The target is a DUF7674 family protein from Olsenella.

Target sequence: MLLEVFRSKESELNEGLLGSFPEIKSEFESYVSWQDGMETGAFLTYGDVFRSHVERALTTGDSVFHERTADFIENLFLTGDDYATSVVYVGVLEGLKADCDNEKVRAFLKPVTRKQFEELVY

Starting nanobody, numbered sequentially along the chain: QVQLQESGGGLVQPGGSLRLSCAASGRTFGISSMSWFRQAPGKEREFVAVAIRSIGKAFYADSVQGRFTVSRDDAKNTVYLQMNSLKPEDTAVYYCAIYRRGGRGRGAQYWGQGTQVTVSA

Modelled complex:
Amino acid sequence: MLLEVFRSKESELNEGLLGSFPEIKSEFESYVSWQDGMETGAFLTYGDVFRSHVERALTTGDSVFHERTADFIENLFLTGDDYATSVVYVGVLEGLKADCDNEKVRAFLKPVTRKQFEELVY
Amino acid sequence: QVQLQESGGGLVQPGGSLRLSCAASGRTFGISSMSWFRQAPGKEREFVAVAIRSIGKAFYADSVQGRFTVSRDDAKNTVYLQMNSLKPEDTAVYYCAIYRRGGRGRGAQYWGQGTQVTVSA
């Protein structure tokens, strides 16, 4: 059946990520191959695969990747989906705040995301 | 590394309440989120609730919003799920999960063994 049913929030988030960032697919597939595939926890896939690409883009100055990231995560916040929002906080923003130049991160974030990033306590 | 022990499941009538607990032990530093998931027979595991330390907030699945409350006691590394106004549709095995962000390294997610909650007359 064509439409049976990625009903899990994990697979929805993972498919959305790959749809928006097809360039990460090879690393993503390698990462999940010994886990649960597309059902692998989104805290893990967003935290270990997506965030590492965001961090590399900061190091290389890839502003196009930053703008796409900013749009993607801002749109996740704007959906109002509580699980998706928690994945952005836990998987992405906490790590960026802890490990990256916060001025550079703040500079590319969109308004809703930027406000949430500034309010994190780590 | 980290062990999770769930408790508090059981049989309850519709409209009743239960309180689940999950205690984390072992190397518990750096726990970012503590979550509850559930799985009913023949269905995929679904998110129920998460408590996030860094923002002091909790998030819920739509199906439990307003009825369930997640809370954490960080001194005991324990997460709780207060389940009120229980319905037969809440019948499932409830799993505790924690996520620990690994600094510049890999994160880790740990799962409990599950506790059965049954809501029936």

All structures and outcomes here are model predictions; none comes from an experiment.

## Variant 1

The binder's isoleucine 55, which rests in CDR2 against the target's Tyr89 and Leu120, changes to valine. Glycine 103 in CDR3, with no stable contact, changes to arginine. The pair is expected to enhance affinity and becomes the current lead. Val55 keeps the same partners and Arg103 finds none, but the binder's Lys57 gains hydrogen bonds to the target's Tyr89 and Gln116. The benefit may therefore be indirect.

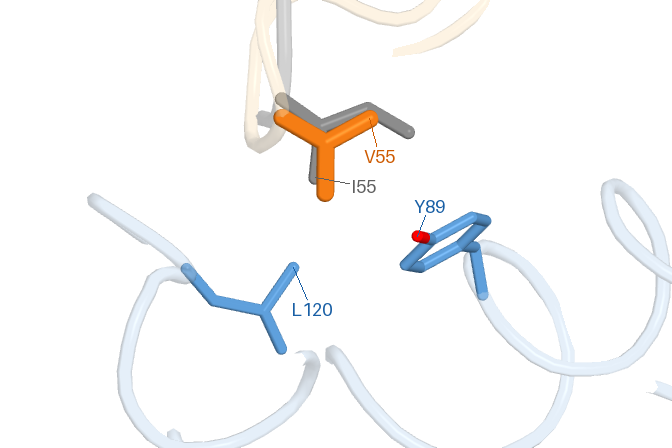
Isoleucine 55 to valine beside Tyr89 and Leu120, with the old side chain gray, the new one orange and target residues blue. Throughout, dashed lines are the polar contacts of just the one model drawn; a bond that most other predictions lack is treated as absent in the text.

## Variant 2

This variant changes arginine 53 (CDR2) to tyrosine and glycine 105 (CDR3) to aspartate. The arginine only grazes the target's Val121, and the glycine its Tyr31 and Asp48. It scores below the current lead. Neither replacement holds a contact, and the binder's Tyr60 loses its backbone hydrogen bond to the target's Asp82. Added negative charge may suit this acidic surface poorly.

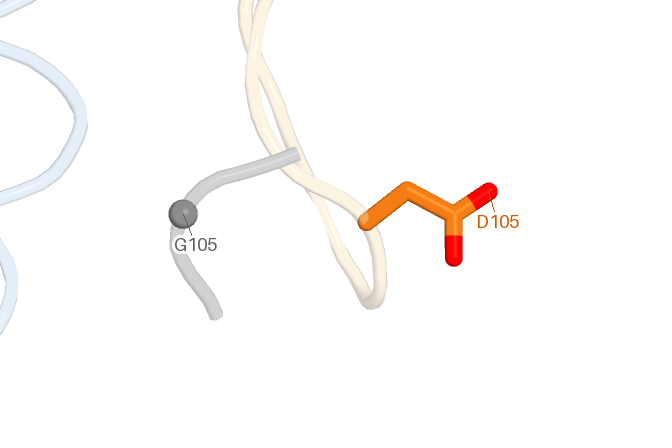
Glycine 105 to aspartate, with the old binder laid onto the new pose and no target residue close enough to draw.

## Variant 3

Arginine 53 goes to histidine and arginine 106 (CDR3) to glycine; they lightly touch the target's Val121 and Asp48, respectively. The prediction puts this variant behind. His53 has no stable partner, though the Gly106 backbone hydrogen-bonds to Asp48. Removing positive charge near an acidic target could explain the loss.

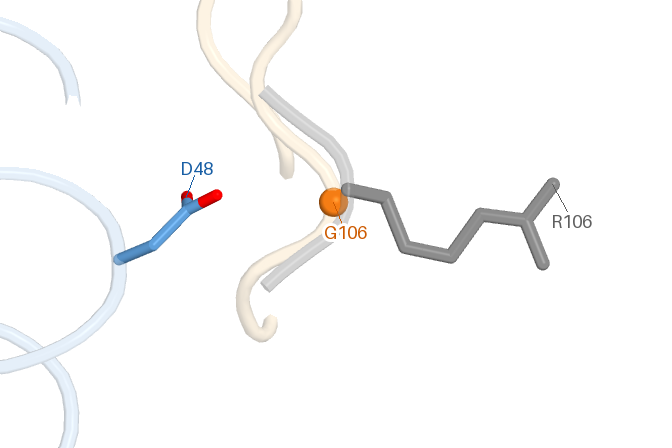
Arginine 106 to glycine near the target's Asp48.

## Variant 4

The swaps are valine 50 to proline, arginine 53 to phenylalanine and arginine 101 to phenylalanine. Val50 (CDR2) and Arg53 brush the target's Ser86 and Val121. Arg101 (CDR3) forms a salt bridge with the target's Asp99, hydrogen-bonds to Tyr122 and lies against Gly95 and the like-charged Arg51. The variant scores far below the current lead, and no reliable binding pose emerges. Phenylalanine cannot form the salt bridge, and proline may distort its strand.

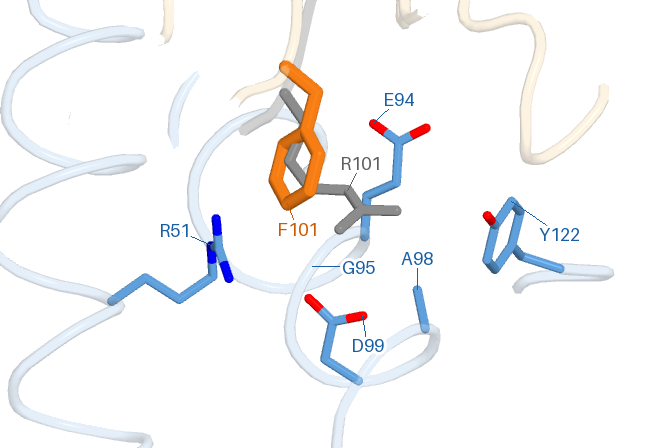
Arginine 101 to phenylalanine among the target's Arg51, Glu94, Asp99 and Tyr122.

## Variant 5

Serine 54 changes to aspartate, phenylalanine 59 to histidine and tyrosine 99 to histidine. In CDR2, Ser54 hydrogen-bonds to the target's Glu94 and Val121 backbone, while Phe59 covers its Asp82, Thr85, Ser86 and Tyr89. Tyr99 in CDR3 sits on the target's Phe43, Leu44 and Val90. Affinity is expected to fall sharply. The model finds no convincing pose, plausibly because aspartate repels Glu94 and the histidines offer less hydrophobic surface.

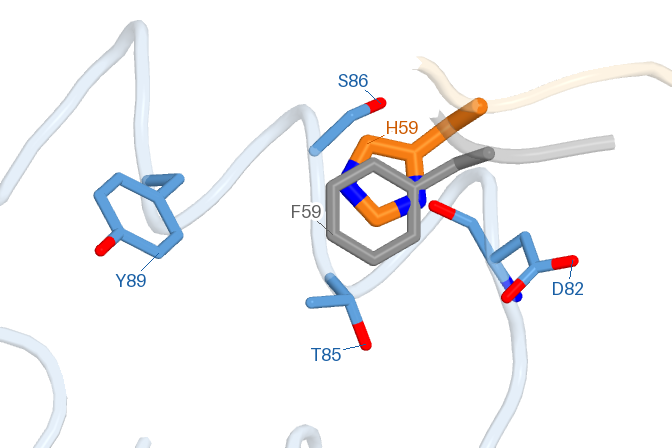
Phenylalanine 59 to histidine by the target's Asp82, Thr85, Ser86 and Tyr89.

## Variant 6

Glycine 30 (CDR1), at the edge of the target's Tyr122, goes to isoleucine, and phenylalanine 59, spanning its Asp82 to Tyr89 patch, goes to serine. These swaps are expected to reduce affinity. Ile30 makes no lasting contact, Ser59 reaches only Asp82, and the binder's Ser32 and Tyr60 lose hydrogen bonds. Serine is probably too small to cover the patch.

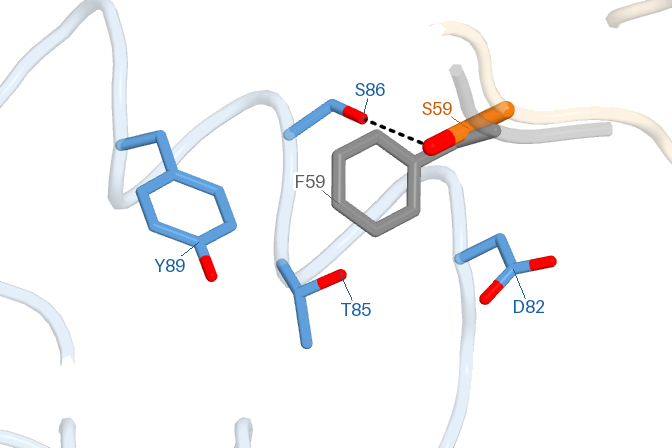
Phenylalanine 59 to serine near the target's Asp82, Thr85, Ser86 and Tyr89.

## Variant 7

Serine 33 (CDR1), against the target's Val90, changes to aspartate. With it come phenylalanine 59 to leucine, on the target's Tyr89 patch, and arginine 101 to tryptophan, at the Asp99 salt bridge. The variant comes out far behind in the prediction. Leu59 retains the ring's partners, but Asp33 sits near the target's Glu94 and Trp101 loses the salt bridge. Poorer charge matching is a likely cause.

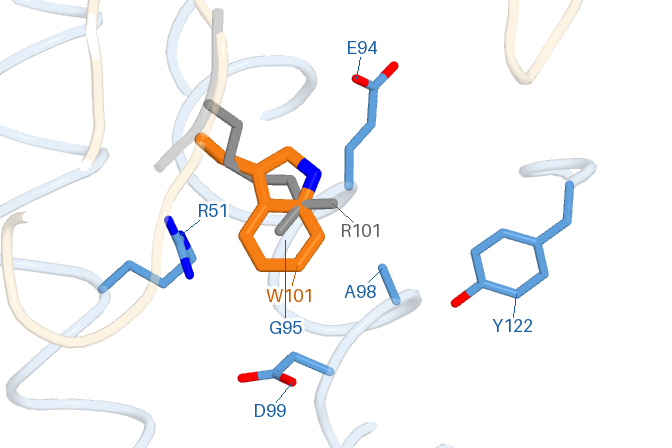
Arginine 101 to tryptophan among the target's Arg51, Gly95, Ala98 and Asp99.

## Variant 8

This variant combines serine 32 to histidine, valine 50 to glutamine and tyrosine 99 to tryptophan. Ser32 (CDR1) hydrogen-bonds to the target's Glu94, Val50 skims its Ser86, and Tyr99 covers its Phe43, Leu44 and Val90. A large reduction in affinity is expected. Gln50 and Trp99 add contacts, but His32 hardly reaches Glu94, and the binder's Ser54 loses its backbone bond to the target's Val121. The bulkier residues may displace CDR2.

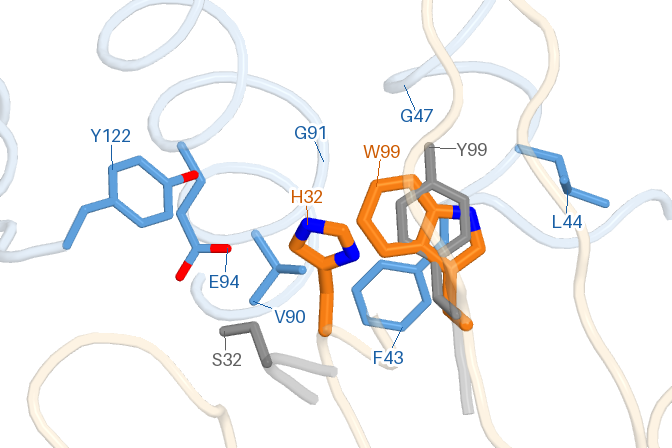
Tyrosine 99 to tryptophan and serine 32 to histidine, with the target's Phe43, Leu44, Val90 and Glu94.

## Variant 9

Serine 33, touching the target's Val90, goes to alanine. Isoleucine 52 (CDR2), against its Ser86, Tyr89 and Val90, goes to valine. The variant comes out ahead in the prediction, and both swaps enter the current lead. Ala33 now meets Phe43 as well as Val90, while Val52 keeps only Val90. Small nonpolar side chains may fit this hydrophobic patch more closely, although neither swap is tested alone.

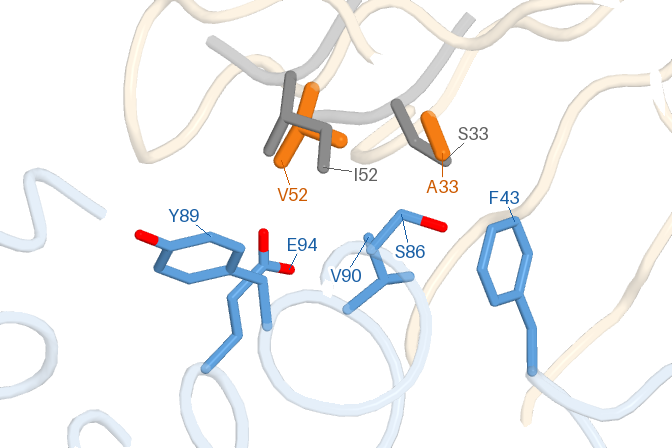
Isoleucine 52 to valine and serine 33 to alanine around the target's Phe43, Tyr89 and Val90.

## Variant 10

In CDR3, glycine 102 changes to arginine and arginine 104 to glycine. The former grazes the target's Arg51, the latter its Ser52 and Asp99. The variant scores about level with the current lead, which stays. Neither new residue makes a firm contact, and the loop's net charge is the same, which may explain the tie.

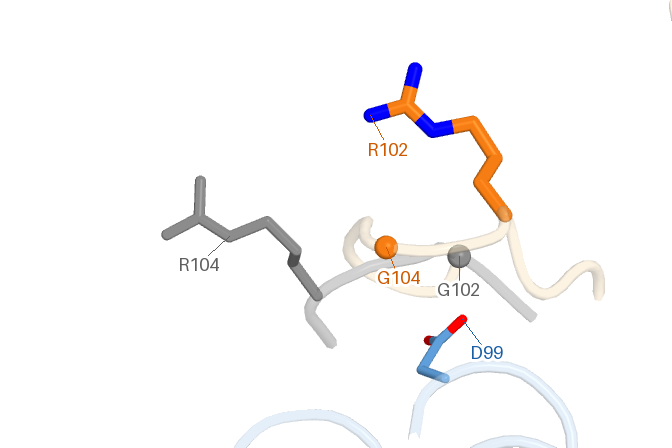
Arginine 104 to glycine and glycine 102 to arginine near the target's Asp99, with the old binder laid onto the new pose.

## Variant 11

Valine 55, against the target's Tyr89 and Leu120, returns to isoleucine, and alanine 108 (CDR3), just touching its Leu44, goes to glutamate. Expected affinity is essentially unchanged, and neither swap is kept. Both positions retain their partners, suggesting that position 55 accepts either branched side chain.

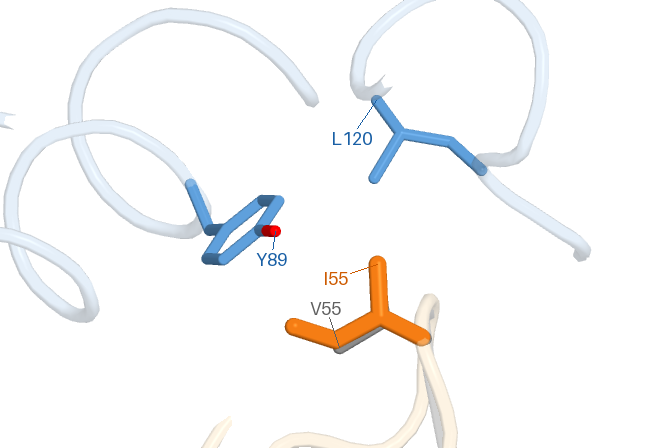
Valine 55 to isoleucine beside the target's Tyr89 and Leu120.

## Variant 12

Valine 55 changes to methionine at the target's Tyr89 and Leu120. Arginine 101, which lies on the target's Glu94 and Gly95 and pairs with its Asp99, changes to leucine. The result scores below the current lead. Met55 holds no contact, Leu101 lacks the salt bridge, and the binder's Ser54 lets go of Glu94. Any of these losses could contribute.

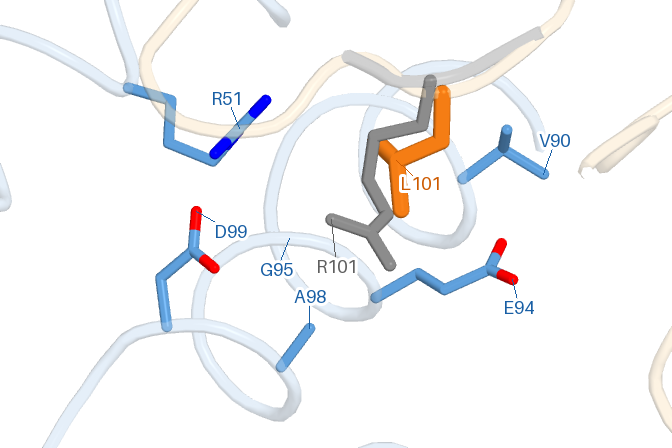
Arginine 101 to leucine near the target's Glu94, Gly95 and Asp99.

## Variant 13

The swaps are methionine 34 (CDR1) to aspartate, alanine 58 (CDR2) to threonine and tyrosine 99 to arginine. Met34 has no stable target contact, Ala58 brushes the target's Asp82, and Tyr99 occupies its Phe43 patch. The prediction places this variant far behind. Arg99 loses the target's Leu44 and approaches its like-charged Arg51, while the binder's Arg101 loses its salt bridge. Asp34 and Thr58 make no lasting contact, but position 34 usually faces the nanobody core, where a charge could disturb folding.

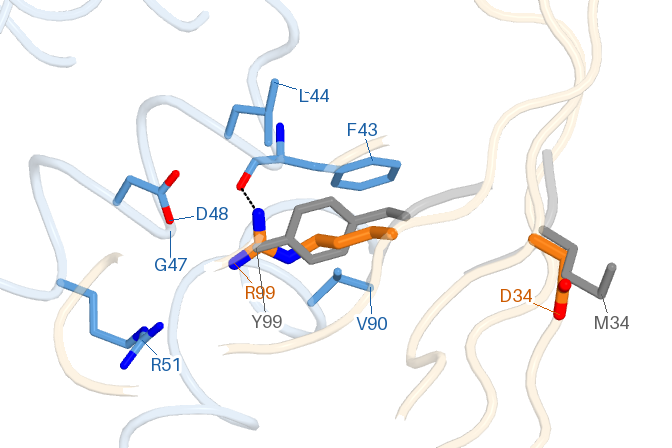
Tyrosine 99 to arginine among the target's Phe43, Leu44, Arg51 and Val90.

## Variant 14

Within CDR2, arginine 53 goes to valine, valine 55 to leucine and phenylalanine 59 to isoleucine. Arg53 skims the target's Val121 and Tyr122, while the other residues both touch its Tyr89. Reduced affinity is expected. Val53 has no partner and Leu55 keeps its contacts, but Ile59 misses the target's Thr85, and the binder's Tyr60 loses its bond to the target's Asp82. A flat ring may cover this helix better.

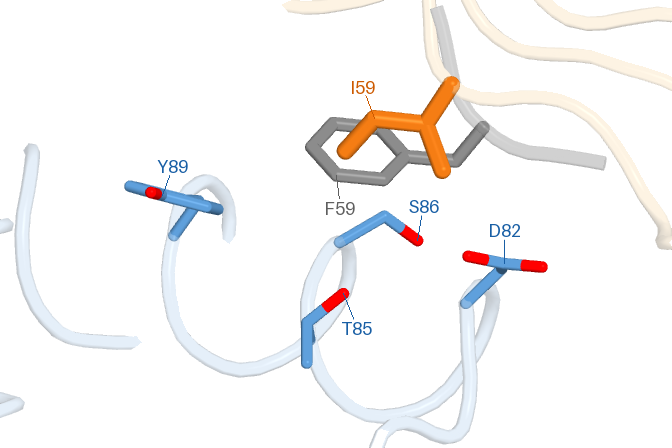
Phenylalanine 59 to isoleucine against the target's Asp82, Thr85, Ser86 and Tyr89.

## Variant 15

This variant changes phenylalanine 59 to arginine, glycine 105 to aspartate and arginine 106 to leucine. Phe59 covers the target's Tyr89 patch, Gly105 hovers near its Asp48 and Arg51, and the Arg106 backbone hydrogen-bonds to Asp48. It scores far below the current lead. Leu106 settles against the target's Tyr31, Trp34 and Asp48, but Arg59 scarcely touches the surface and Asp105 finds no partner. Lost aromatic packing and a less positive CDR3 probably outweigh the gain.

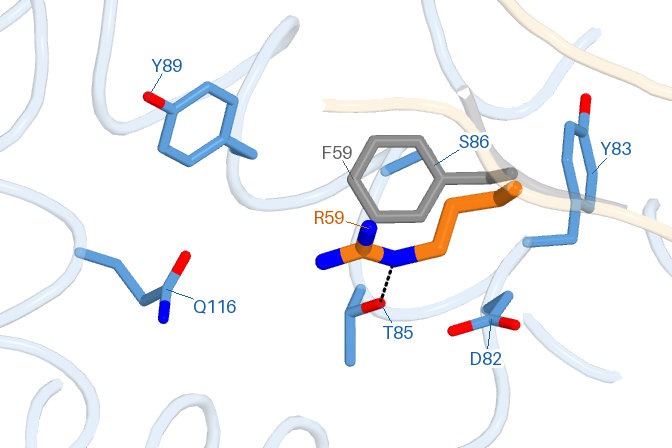
Phenylalanine 59 to arginine near the target's Thr85, Ser86, Tyr89 and Gln116.

## Variant 16

Serine 32, now only grazing the target's Val90 and Glu94, changes to arginine. It is joined by glycine 102 to arginine and arginine 104 to glycine, near the target's Arg51 and Asp99. The combination is expected to enhance affinity and becomes the current lead. Arg32 forms a salt bridge with Glu94 and lies against the target's Tyr122. The binder's Gly104 and Arg103 gain hydrogen bonds to the target's Asp99 and Ala98. Because the CDR3 pair alone is neutral in variant 10, Arg32 likely drives the gain.

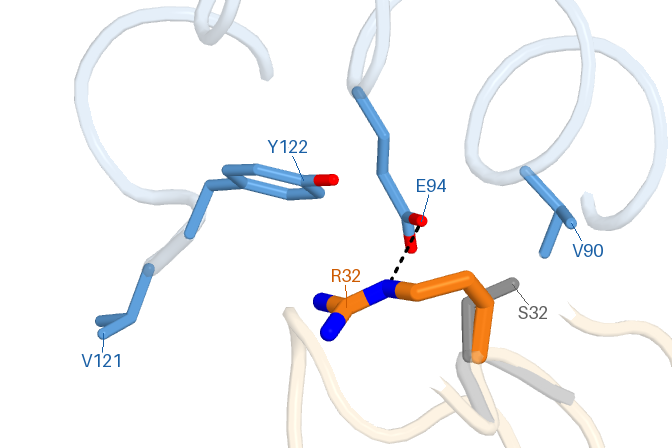
Serine 32 to arginine beside the target's Glu94 and Tyr122.

## Variant 17

Valine 50, now against the target's Phe43, goes to glycine. Serine 54, hydrogen-bonded to its Glu94 and Val121 backbone, goes to asparagine. The variant comes out behind in the prediction. Gly50 loses Phe43, and Asn54 still bonds to Val121 but not to Glu94. The binder's Ala33 and Val55 also lose packing, suggesting a looser central fit.

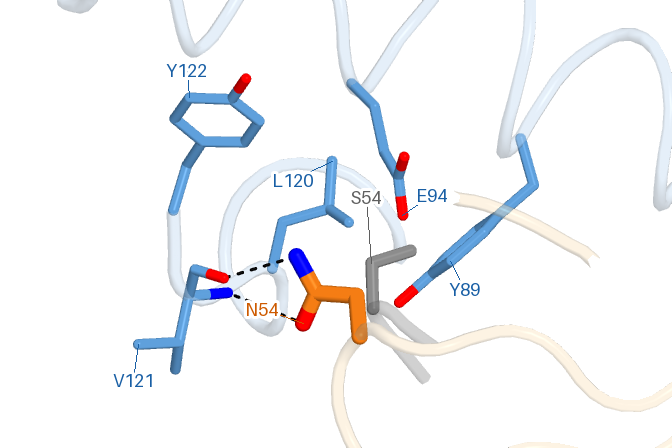
Serine 54 to asparagine among the target's Glu94, Leu120 and Val121.

## Final design

Variant 16 is the best overall, scoring far above the starting nanobody with a confidently predicted interface. It carries Arg32, Ala33, Val52, Val55, Arg102, Arg103 and Gly104.

Final sequence: QVQLQESGGGLVQPGGSLRLSCAASGRTFGIRAMSWFRQAPGKEREFVAVAVRSVGKAFYADSVQGRFTVSRDDAKNTVYLQMNSLKPEDTAVYYCAIYRRRRGGRGAQYWGQGTQVTVSA

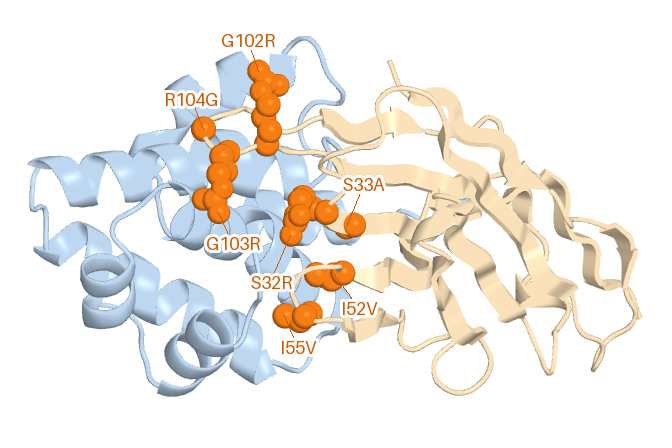
The final complex, with the target pale blue, the binder pale orange and side chains that differ from the start as orange spheres.

The predictions favor a hydrophobic center bordered by positive charge, though combined swaps leave individual contributions uncertain. The target's Phe43, Leu44 and Val90 suit the binder's Tyr99 alongside the small nonpolar Ala33, Val50 and Val52. Its Tyr89 region suits Phe59 and a valine or isoleucine at 55, while the binder's framework Phe37 and Phe47 cover the target's Tyr83.

The target's Glu94, Asp99 and Asp48 pair with the binder's Arg32, Arg101 and Arg106, respectively, and the compact Ser54 links the target's Glu94 and Val121. The predictions argue against acidic residues near Glu94, added bulk across the center, and replacing the binder's Phe59, Tyr99 or Arg101. Every variant that replaces Arg53 also falls behind despite that residue's slight contact, perhaps in part because its charge complements this acidic target.